# Tuning an antibody Fv against ribosomal protein bL12

The target was large ribosomal subunit protein bL12 from Bdellovibrio bacteriovorus. Its site spanned several helices, a short loop and a strand, mixing hydrophobic and charged side chains.

Target sequence: MSLTNDQIVEALSAKTVLEIAELVKTLEEKWGVSAAAPVAAAAAGPAAAVEEKTAFDVILVDAGANKINVIKEVRGLTGLGLAEAKALVEAGNKAVKEGATKEDAEKIKKALEAAGAKVTVK

Starting Fv: VH: EVQLVESGGGLVQPGGSLRLSCAASGFTYSNANMNWVRQAPGKGLEWVGQIVKFKKKITTHYAESVKGRFTISRDDSKNSLYLQMNSLKTEDTAVYYCARGNYSSSDLLAYWGQGTTVTVSS VL: DIVMTQTPLSLSVTPGQPASISCKSSQSLLFGDELTALNWVLQKPGQSPQRLIYEASKRASGVPDRFSGSGSGTDFTLKISRVEAEDVGVYYCMQDYDLYTFGQGTKLEIK

Computed backbone of the complex, before any changes:
């Protein structure tokens, strides 16, 4: 019971974003707060036979004004060298990730949009 | 928690072969690009090679000192990275580390295993 | 191959004093006038390497602010403002402009 806020921040800062998301879920259960209604349950109710979309592609439509920042993000996502990442970014309308979970695809989309890119998840 | 654990090191004669393994956990392995780095006794770090997965295509790159003799592979169903070393020379004696390459922006070589020792001696 | 040359190769420092390590690349590591593909890695005795600095000047997560990187183009510097006993080890610069190349390493010891 003697953890300071700074100590808690330090411990949380050592965790990945995914680990923090799991911790939040655990705290929600422990504290008895309501989770948002399950999107999967709502989608499954009337259309259970057709719920199949579990893998998503992240398409870089356009790099926008901050091309170098987009290249940095794409290099991190793809493992490509700088020249190859530049070529991919400049081509436009190319997948930078295939077969991601919905959660990962949205995180990647947000990161690329923060760098100035126009991104589609499909 | 990200963990990388190398294994398979040992003593081998010049001209021999050895296969190293790296077991990965704590992250989505199929999204990661992976590297091997070695360190000869009393010497500095030397990058050995990488394996990159992009658009379901696997690409490998090697340092000139090992090209044609070493082969990097991966098994995403087992979260495992491999280094097949053939035609071993005494100068291949080193501690071999696996290290995670680009996984997300700003993450290159942030995580390393403990290393496994290869000794090539007659 | 891009050659990375470090100076000095060995450094002995009194605790509390600053330290400075130089790294030169055989070609510019500046990409697109904005991105500098230079990293600093520390290997403490008996441990695996750990990344300290990326993009020449950005500290990796958990790295104390007494570590700072600077430079661009072909000339780079790692500075430790106040050396502590836990800082002993071998410091490597590493380029990630075209594949990866490490410098020879600089061994930091405490006097």
């Amino acid at each position: 019971m003697s953890l300071t806020n700074d100590q808690i921040v330090e411990a949380l800062s050592a965790k990945t974003v995914l680990e923090i998301a799991e911790l939040v879920k655990t705290l929600e259960e422990k504290w008895g707060v309501s989770a948002a209604a399950p999107v999967a349950a709502a989608a499954a109710g009337p259309a259970a036979a057709v719920e199949e979309k579990t893998a998503f592609d992240v398409i870089l439509v356009d790099a926008g004004a901050n091309k170098i920042n987009v290249i940095k993000e794409v290099r991190g996502l793809t493992g490509l060298g700088l020249a190859e990442a530049k070529a991919l970014v400049e081509a436009g309308n190319k997948a930078v990730k295939e077969g991601a979970t919905k959660e990962d695809a949205e995180k990647i989309k947000k990161a690329l949009e923060a760098a100035g890119a126009k991104v589609t998840v499909k | 928690e990200v963990q990388l654990v190398e294994s398979g090191g040992g003593l081998v004669q010049p001209g021999g072969s050895l296969r190293l393994s790296c077991a990965a956990s704590g992250f989505t392995y199929s999204n990661a690009n992976m590297n091997w780095v070695r360190q000869a006794p009393g010497k500095g770090l030397e990058w050995v090679g990488q394996i990159v997965k992009f658009k379901k295509k696997i690409t490998t790159h090697y340092a000139e000192s090992v090209k044609g003799r070493f082969t990097i592979s991966r098994d995403d169903s087992k979260n495992s990275l491999y280094l097949q070393m053939n035609s071993l020379k005494t100068e291949d004696t080193a501690v071999y580390y696996c290290a995670r390459g680009n996984y997300s922006s700003s993450d290159l070589l942030a995580y390393w295993g403990q290393g496994t020792t290869v000794t090539v001696s007659s | 191959d891009i050659v990375m040359t470090q100076t000095p190769l060995s450094l002995s420092v009194t605790p509390g004093q600053p330290a400075s390590i130089s790294c030169k690349s055989s070609q510019s590591l500046l990409f697109g006038d904005e991105l500098t593909a230079l990293n600093w890695v520390l290997q403490k005795p008996g441990q695996s390497p750990q990344r300290l600095i990326y993009e020449a000047s950005k500290r990796a997560s958990g790295v104390p602010d007494r570590f700072s990187g600077s430079g661009s183009g072909t000339d780079f510097t790692l500075k430790i403002s106040r050396v502590e006993a836990e800082d002993v080890g071998v410091y490597y610069c590493m380029q990630d402009y075209d594949l990866y190349t490490f410098g020879q390493g600089t061994k930091l010891e405490i006097k």

All structures and binding effects here came from computational prediction, not laboratory measurement. Numbering is sequential along each chain. Binder residues carry VH or VL, and unlabelled residues belong to the target. Each candidate was made from, and compared with, the baseline, meaning the best design so far.

## CDR-H2 and the light-chain loops

VH p.Phe54Val replaced a ring nestled against Thr78, Leu80, Leu88 and Val96. The variant's predicted grip was far looser than before. No reliable pose emerged, so valine being too short for this patch was only an inference.

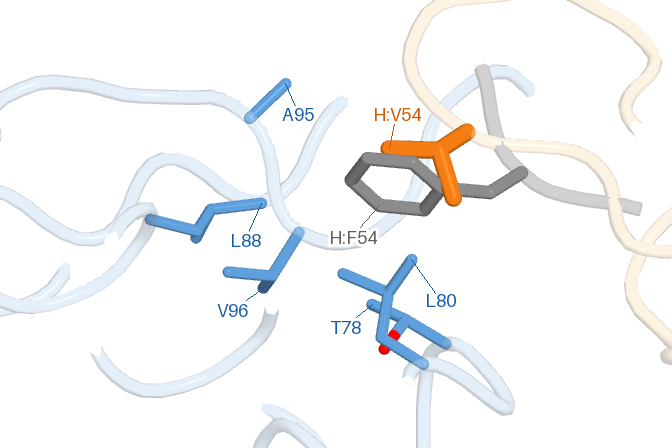
VH p.Phe54Val is shown with the old side chain gray, the new one orange, and target residues including Thr78, Leu80, Leu88 and Val96 blue. Each close-up shows one of several predicted models, with close polar atoms joined by dashes; the text counts only contacts that most of the models share.

VL p.Ala37Leu enlarged a residue that only grazed Leu82. Once it was in the sequence, predicted affinity was higher, and this became the baseline. The leucine packed against Leu82, while VL Leu35 stopped doing so and VL Asp96 lost its packing on Arg75. The extra hydrophobic bulk probably filled spare room.

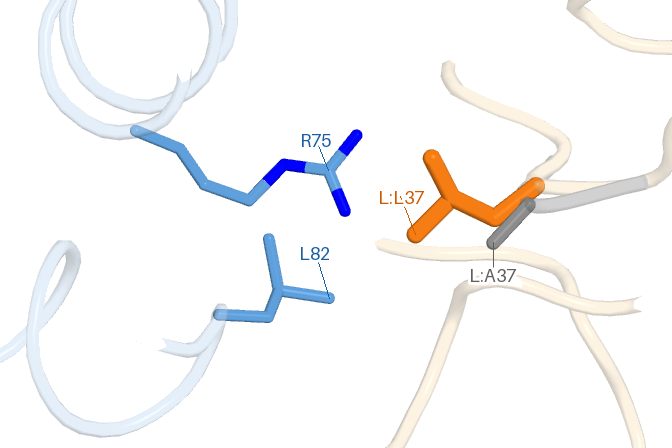
VL p.Ala37Leu is shown with Arg75 and Leu82.

VL p.Leu35Met changed a residue resting on Lys72. In the prediction, it left the Fv binding much less tightly. Methionine reached Ile68 and Asn69 as well, but the pose shifted and VH Phe54 lost Leu80. The longer side chain may have gained local contacts at the expense of the overall fit.

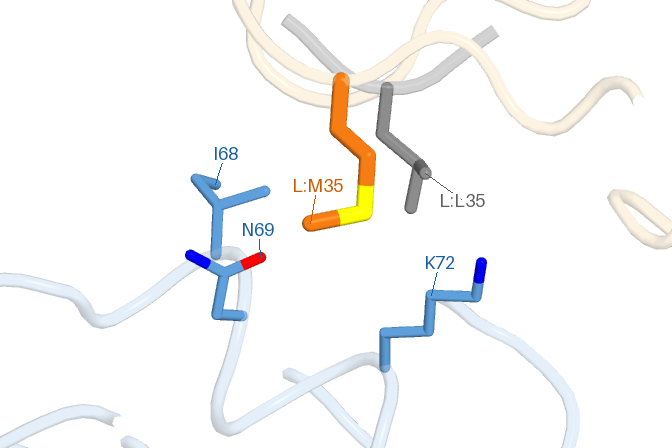
VL p.Leu35Met appears with Ile68, Asn69 and Lys72.

VL p.Glu55Ile removed a glutamate that lay against Lys72 and formed a salt bridge with it. The variant's modelled grip was looser. Isoleucine found no lasting contact and the pose moved, suggesting that the charge pair had helped position the Fv.

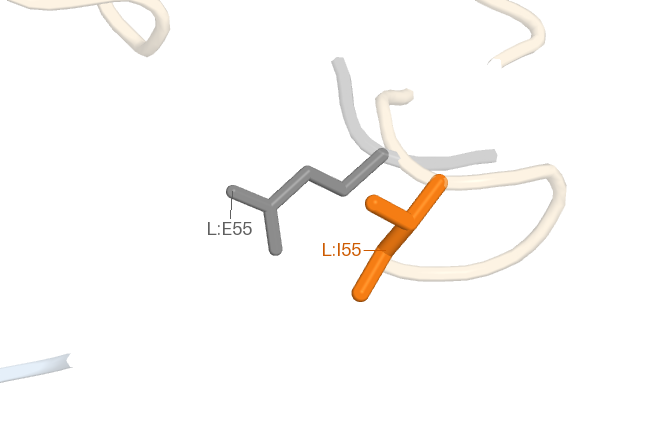
VL p.Glu55Ile is shown with the old binder overlaid on the new pose and no target residue near enough to draw.

The next candidate combined VH p.Asn31Phe, VH p.Phe54His and VL p.Tyr97Leu. The asparagine had hydrogen-bonded to Lys97, the phenylalanine had touched Thr78, Leu80 and Val96, and the tyrosine had met Leu82. With all three in, computed affinity was lower. In a shifted pose, VH Phe31 had no steady partner, VH His54 lost Leu80 but hydrogen-bonded to Val96's backbone, and VL Leu97 traded Leu82 for a backbone hydrogen bond to Arg75. Lost hydrophobic packing was a plausible cause, though no mutation was isolated.

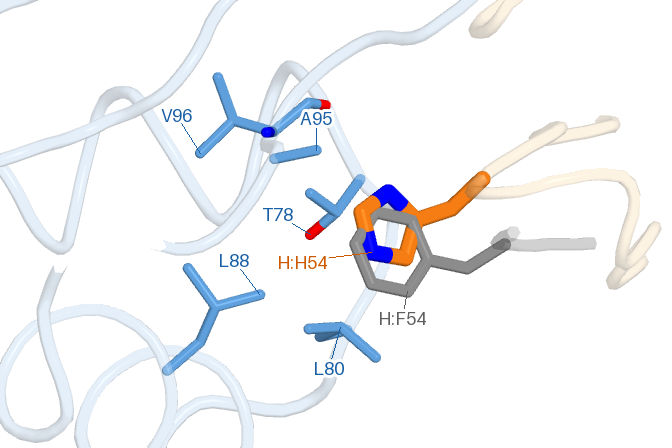
VH p.Phe54His appears with Thr78, Leu80, Leu88 and Val96.

## The strand and the helical lysines

VH p.Lys55Trp replaced a lysine lying against Ala95 and Glu98. It was predicted to leave the Fv binding less tightly. Tryptophan kept both neighbours, but the pose shifted, perhaps to accommodate its rigid bulk.

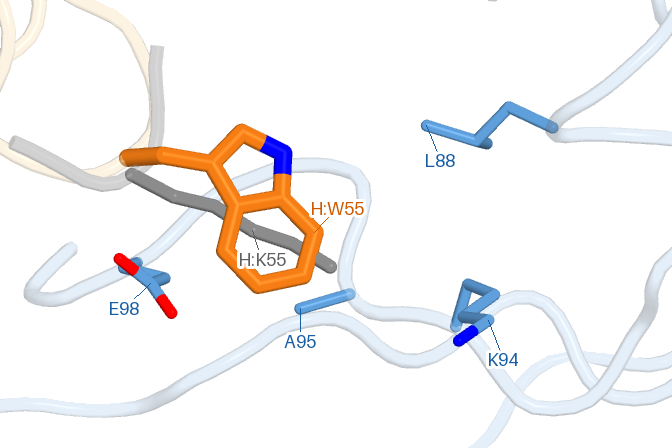
VH p.Lys55Trp is shown with Leu88, Lys94, Ala95 and Glu98.

VL p.Gly32Arg added a side chain where glycine had brushed Ile68. The variant's computed grip was looser. Arginine touched Ile68 and Lys86, bringing two positive charges together. Repulsion, or the loss of glycine's flexibility, probably outweighed the added packing.

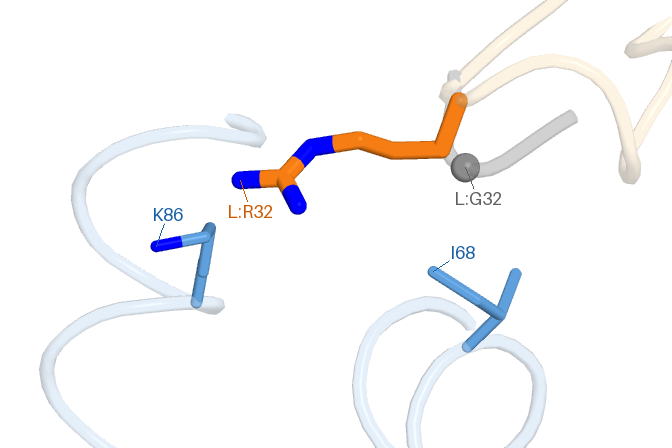
VL p.Gly32Arg appears with Ile68 and Lys86.

VH p.Ala32Pro, VH p.Lys55Leu and VL p.Asp96Glu came together. The alanine had lacked a steady contact, the lysine had touched Ala95 and Glu98, and the aspartate had held Arg75 through a salt bridge and a backbone hydrogen bond. Once they were in, predicted affinity was higher, and all three joined the baseline. VH Pro32 met Thr78, VH Leu55 lay against Lys97 and Glu98, and VL Glu96 kept both links to Arg75. New nonpolar packing may have helped, but the credit could not be divided.

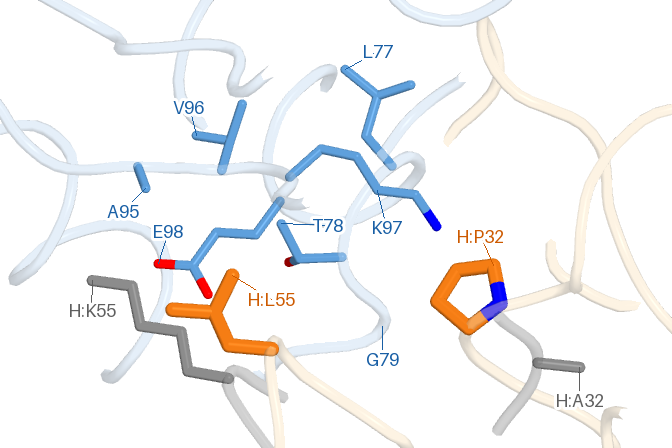
VH p.Lys55Leu and VH p.Ala32Pro are shown with target residues including Thr78, Lys97 and Glu98.

## Around the central helix and loop

VH p.Ser106Ala changed a serine with no consistent target contact. In the model, it left the Fv binding about as tightly, and it was not kept. Alanine only skimmed Lys72 and Gly76, so the hydroxyl apparently mattered little.

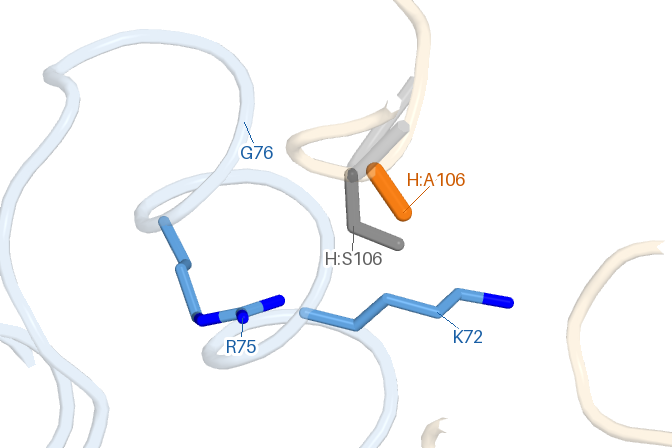
VH p.Ser106Ala appears with Lys72, Arg75 and Gly76.

VH p.Tyr29Lys, VH p.Phe54Leu and VL p.Phe31Val replaced three aromatics. The first had contacted Asp104 and Lys107; the second Thr78, Leu80, Leu88 and Val96; and the third Ile68, Ile71, Leu82 and Lys86. The variant's predicted grip was far looser. VH Lys29 formed a salt bridge with Asp104 but sat near the like-charged Lys107, VH Leu54 lost Leu88 and Val96, and VL Val31 kept only Leu82. One new charge pair probably could not repay so much lost packing.

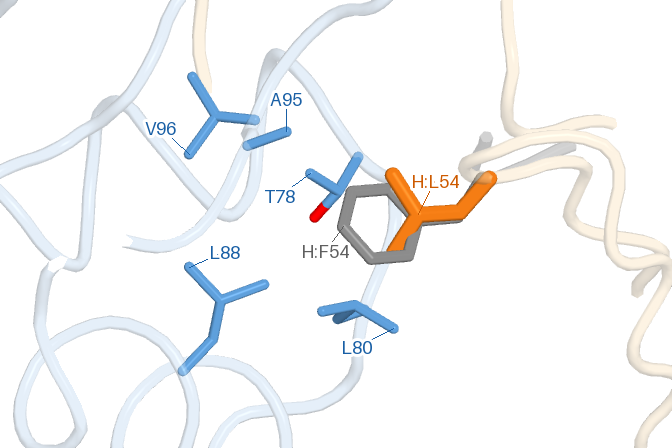
VH p.Phe54Leu is shown with Thr78, Leu80, Leu88 and Val96.

VH p.Ser30Gly and VH p.Leu108Tyr, at residues grazing Lys97 and Gly76 respectively, accompanied VL p.Leu37Ile at the Leu82 contact. With these in, expected affinity was essentially unchanged, and the baseline stayed. VH Gly30 had no steady contact, VH Tyr108 leaned on Arg75, and VL Ile37 only brushed Arg75 and Leu82. Gains and losses may have cancelled.

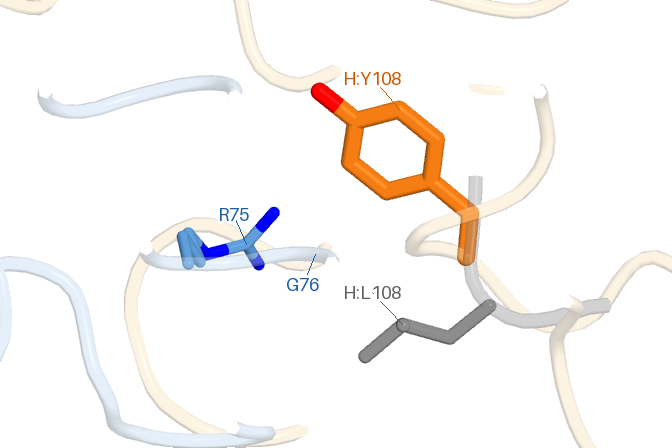
VH p.Leu108Tyr appears with Arg75 and Gly76.

VH p.Asn33Glu altered a residue resting on Gly79. It was predicted to leave binding about as tight, and was not carried forward. Glutamate made only glancing contact with Gly81, suggesting that the original contact contributed little.

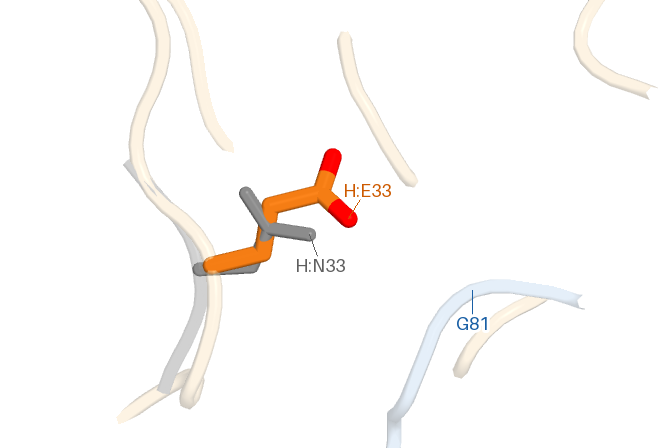
VH p.Asn33Glu is shown with Gly81, the old binder overlaid on the new pose.

## The heavy-chain loops and their hydrophobic neighbours

VH p.Val52Thr, VH p.Phe54Val and VL p.Tyr97Val changed residues touching Gly79, the patch around Leu88, and Leu82, respectively. The variant's modelled grip was far looser. VH Thr52 kept Gly79, VH Val54 reached only Thr78 and Leu80, and VL Val97 scarcely met Leu82. VH p.Phe54Val had fared very poorly alone, so it could have accounted for the drop.

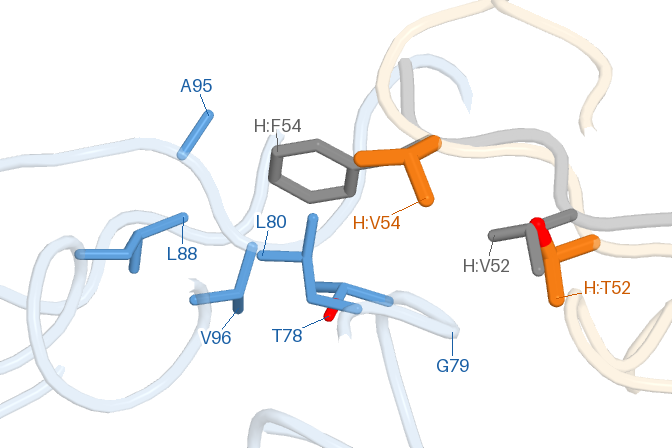
VH p.Phe54Val and VH p.Val52Thr appear with Thr78, Gly79, Leu80, Leu88 and Val96.

VH p.Phe54Met put a flexible chain where the ring had met Thr78, Leu80, Leu88 and Val96. Once it was in, computed affinity was lower. Methionine kept Thr78 and Val96 but missed both leucines, suggesting that shape mattered as well as hydrophobicity.

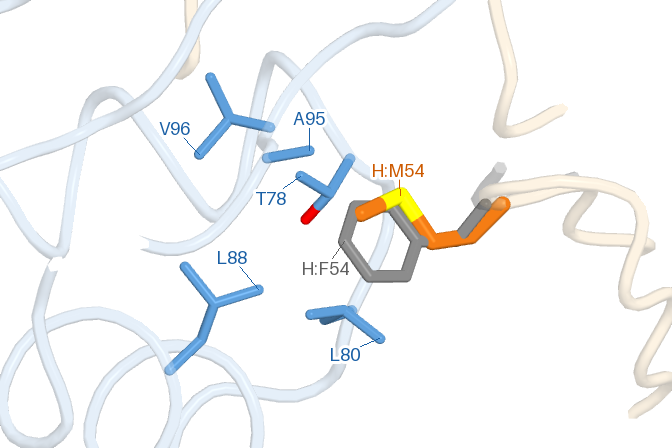
VH p.Phe54Met is shown with Thr78, Leu80, Leu88 and Val96.

VH p.Phe54Arg swapped the ring on that same patch for a long, charged side chain. In the prediction, it left the Fv binding less tightly. Arginine retained Thr78 and Leu80 and hydrogen-bonded to Ala95's backbone, which apparently did not make up for losing Leu88 and Val96.

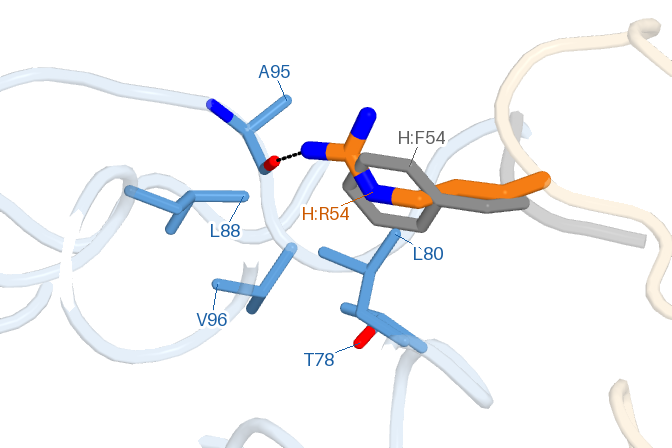
VH p.Phe54Arg appears with Thr78, Leu80, Leu88, Ala95 and Val96.

VH p.Tyr103Phe removed the hydroxyl from a ring touching Leu77 and Ile108. The variant's predicted grip was tighter, and it became the baseline. Phenylalanine kept both contacts and added Lys107 and Ala111. Without a polar tip to accommodate, the ring probably settled more snugly against the helices.

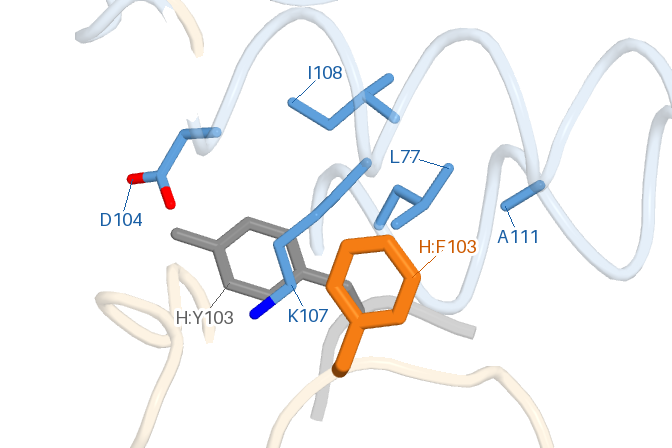
VH p.Tyr103Phe is shown with Leu77, Lys107, Ile108 and Ala111.

VH p.Phe54Tyr, VH p.Leu55Trp and VL p.Glu55Tyr changed, respectively, the ring on the Leu88 patch, the leucine against Lys97 and Glu98, and Lys72's salt-bridge partner. With all three in, predicted affinity was far lower. VH Tyr54 lost Val96 but hydrogen-bonded to Ala95's backbone, VH Trp55 touched Ala95 instead of the leucine's partners, and VL Tyr55 merely lay against Lys72. Earlier single mutations made the tryptophan and the missing salt bridge likely contributors, leaving the effect of VH Tyr54 uncertain.

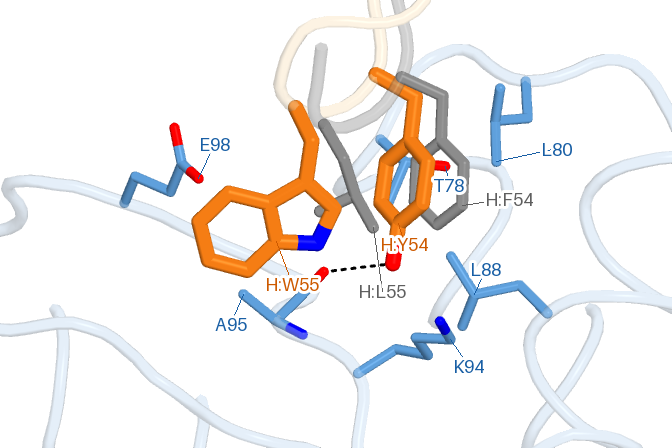
VH p.Phe54Tyr and VH p.Leu55Trp appear with Thr78, Leu80, Leu88, Ala95 and Glu98, the old binder overlaid on the new pose.

## The whole interface

The best design carried VH p.Ala32Pro, VH p.Lys55Leu, VH p.Tyr103Phe, VL p.Ala37Leu and VL p.Asp96Glu. It was predicted to bind far better than the starting Fv, with moderate confidence in the modelled interface.

Final Fv: VH: EVQLVESGGGLVQPGGSLRLSCAASGFTYSNPNMNWVRQAPGKGLEWVGQIVKFLKKITTHYAESVKGRFTISRDDSKNSLYLQMNSLKTEDTAVYYCARGNFSSSDLLAYWGQGTTVTVSS VL: DIVMTQTPLSLSVTPGQPASISCKSSQSLLFGDELTLLNWVLQKPGQSPQRLIYEASKRASGVPDRFSGSGSGTDFTLKISRVEAEDVGVYYCMQEYDLYTFGQGTKLEIK

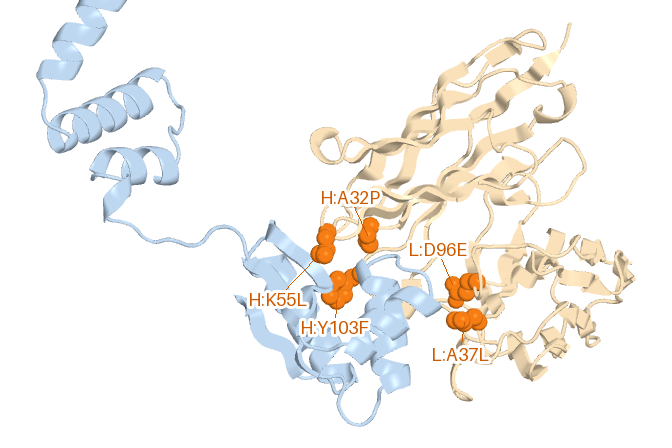
The final complex is shown with the target pale blue, the binder pale orange and the mutated side chains as orange spheres.

The predictions favored phenylalanine at two sites: VH 54, against Thr78, Leu80, Leu88 and Val96, and VH 103, against Leu77, Lys107, Ile108 and Ala111. They also favored leucine at VL 37 beside Leu82, leucine over methionine at VL 35, and glutamate at VL 55 opposite Lys72. Support for VH Pro32, VH Leu55, VL Glu96 facing Arg75, and the rings of VH Tyr29 and VL Phe31 came only from combined mutations.

They disfavored smaller, flexible or charged replacements at VH 54, tryptophan at VH 55, arginine at VL 32 near Lys86, and giving up the Lys72 salt bridge. Extra contacts offered no predicted benefit when they came with a shifted pose.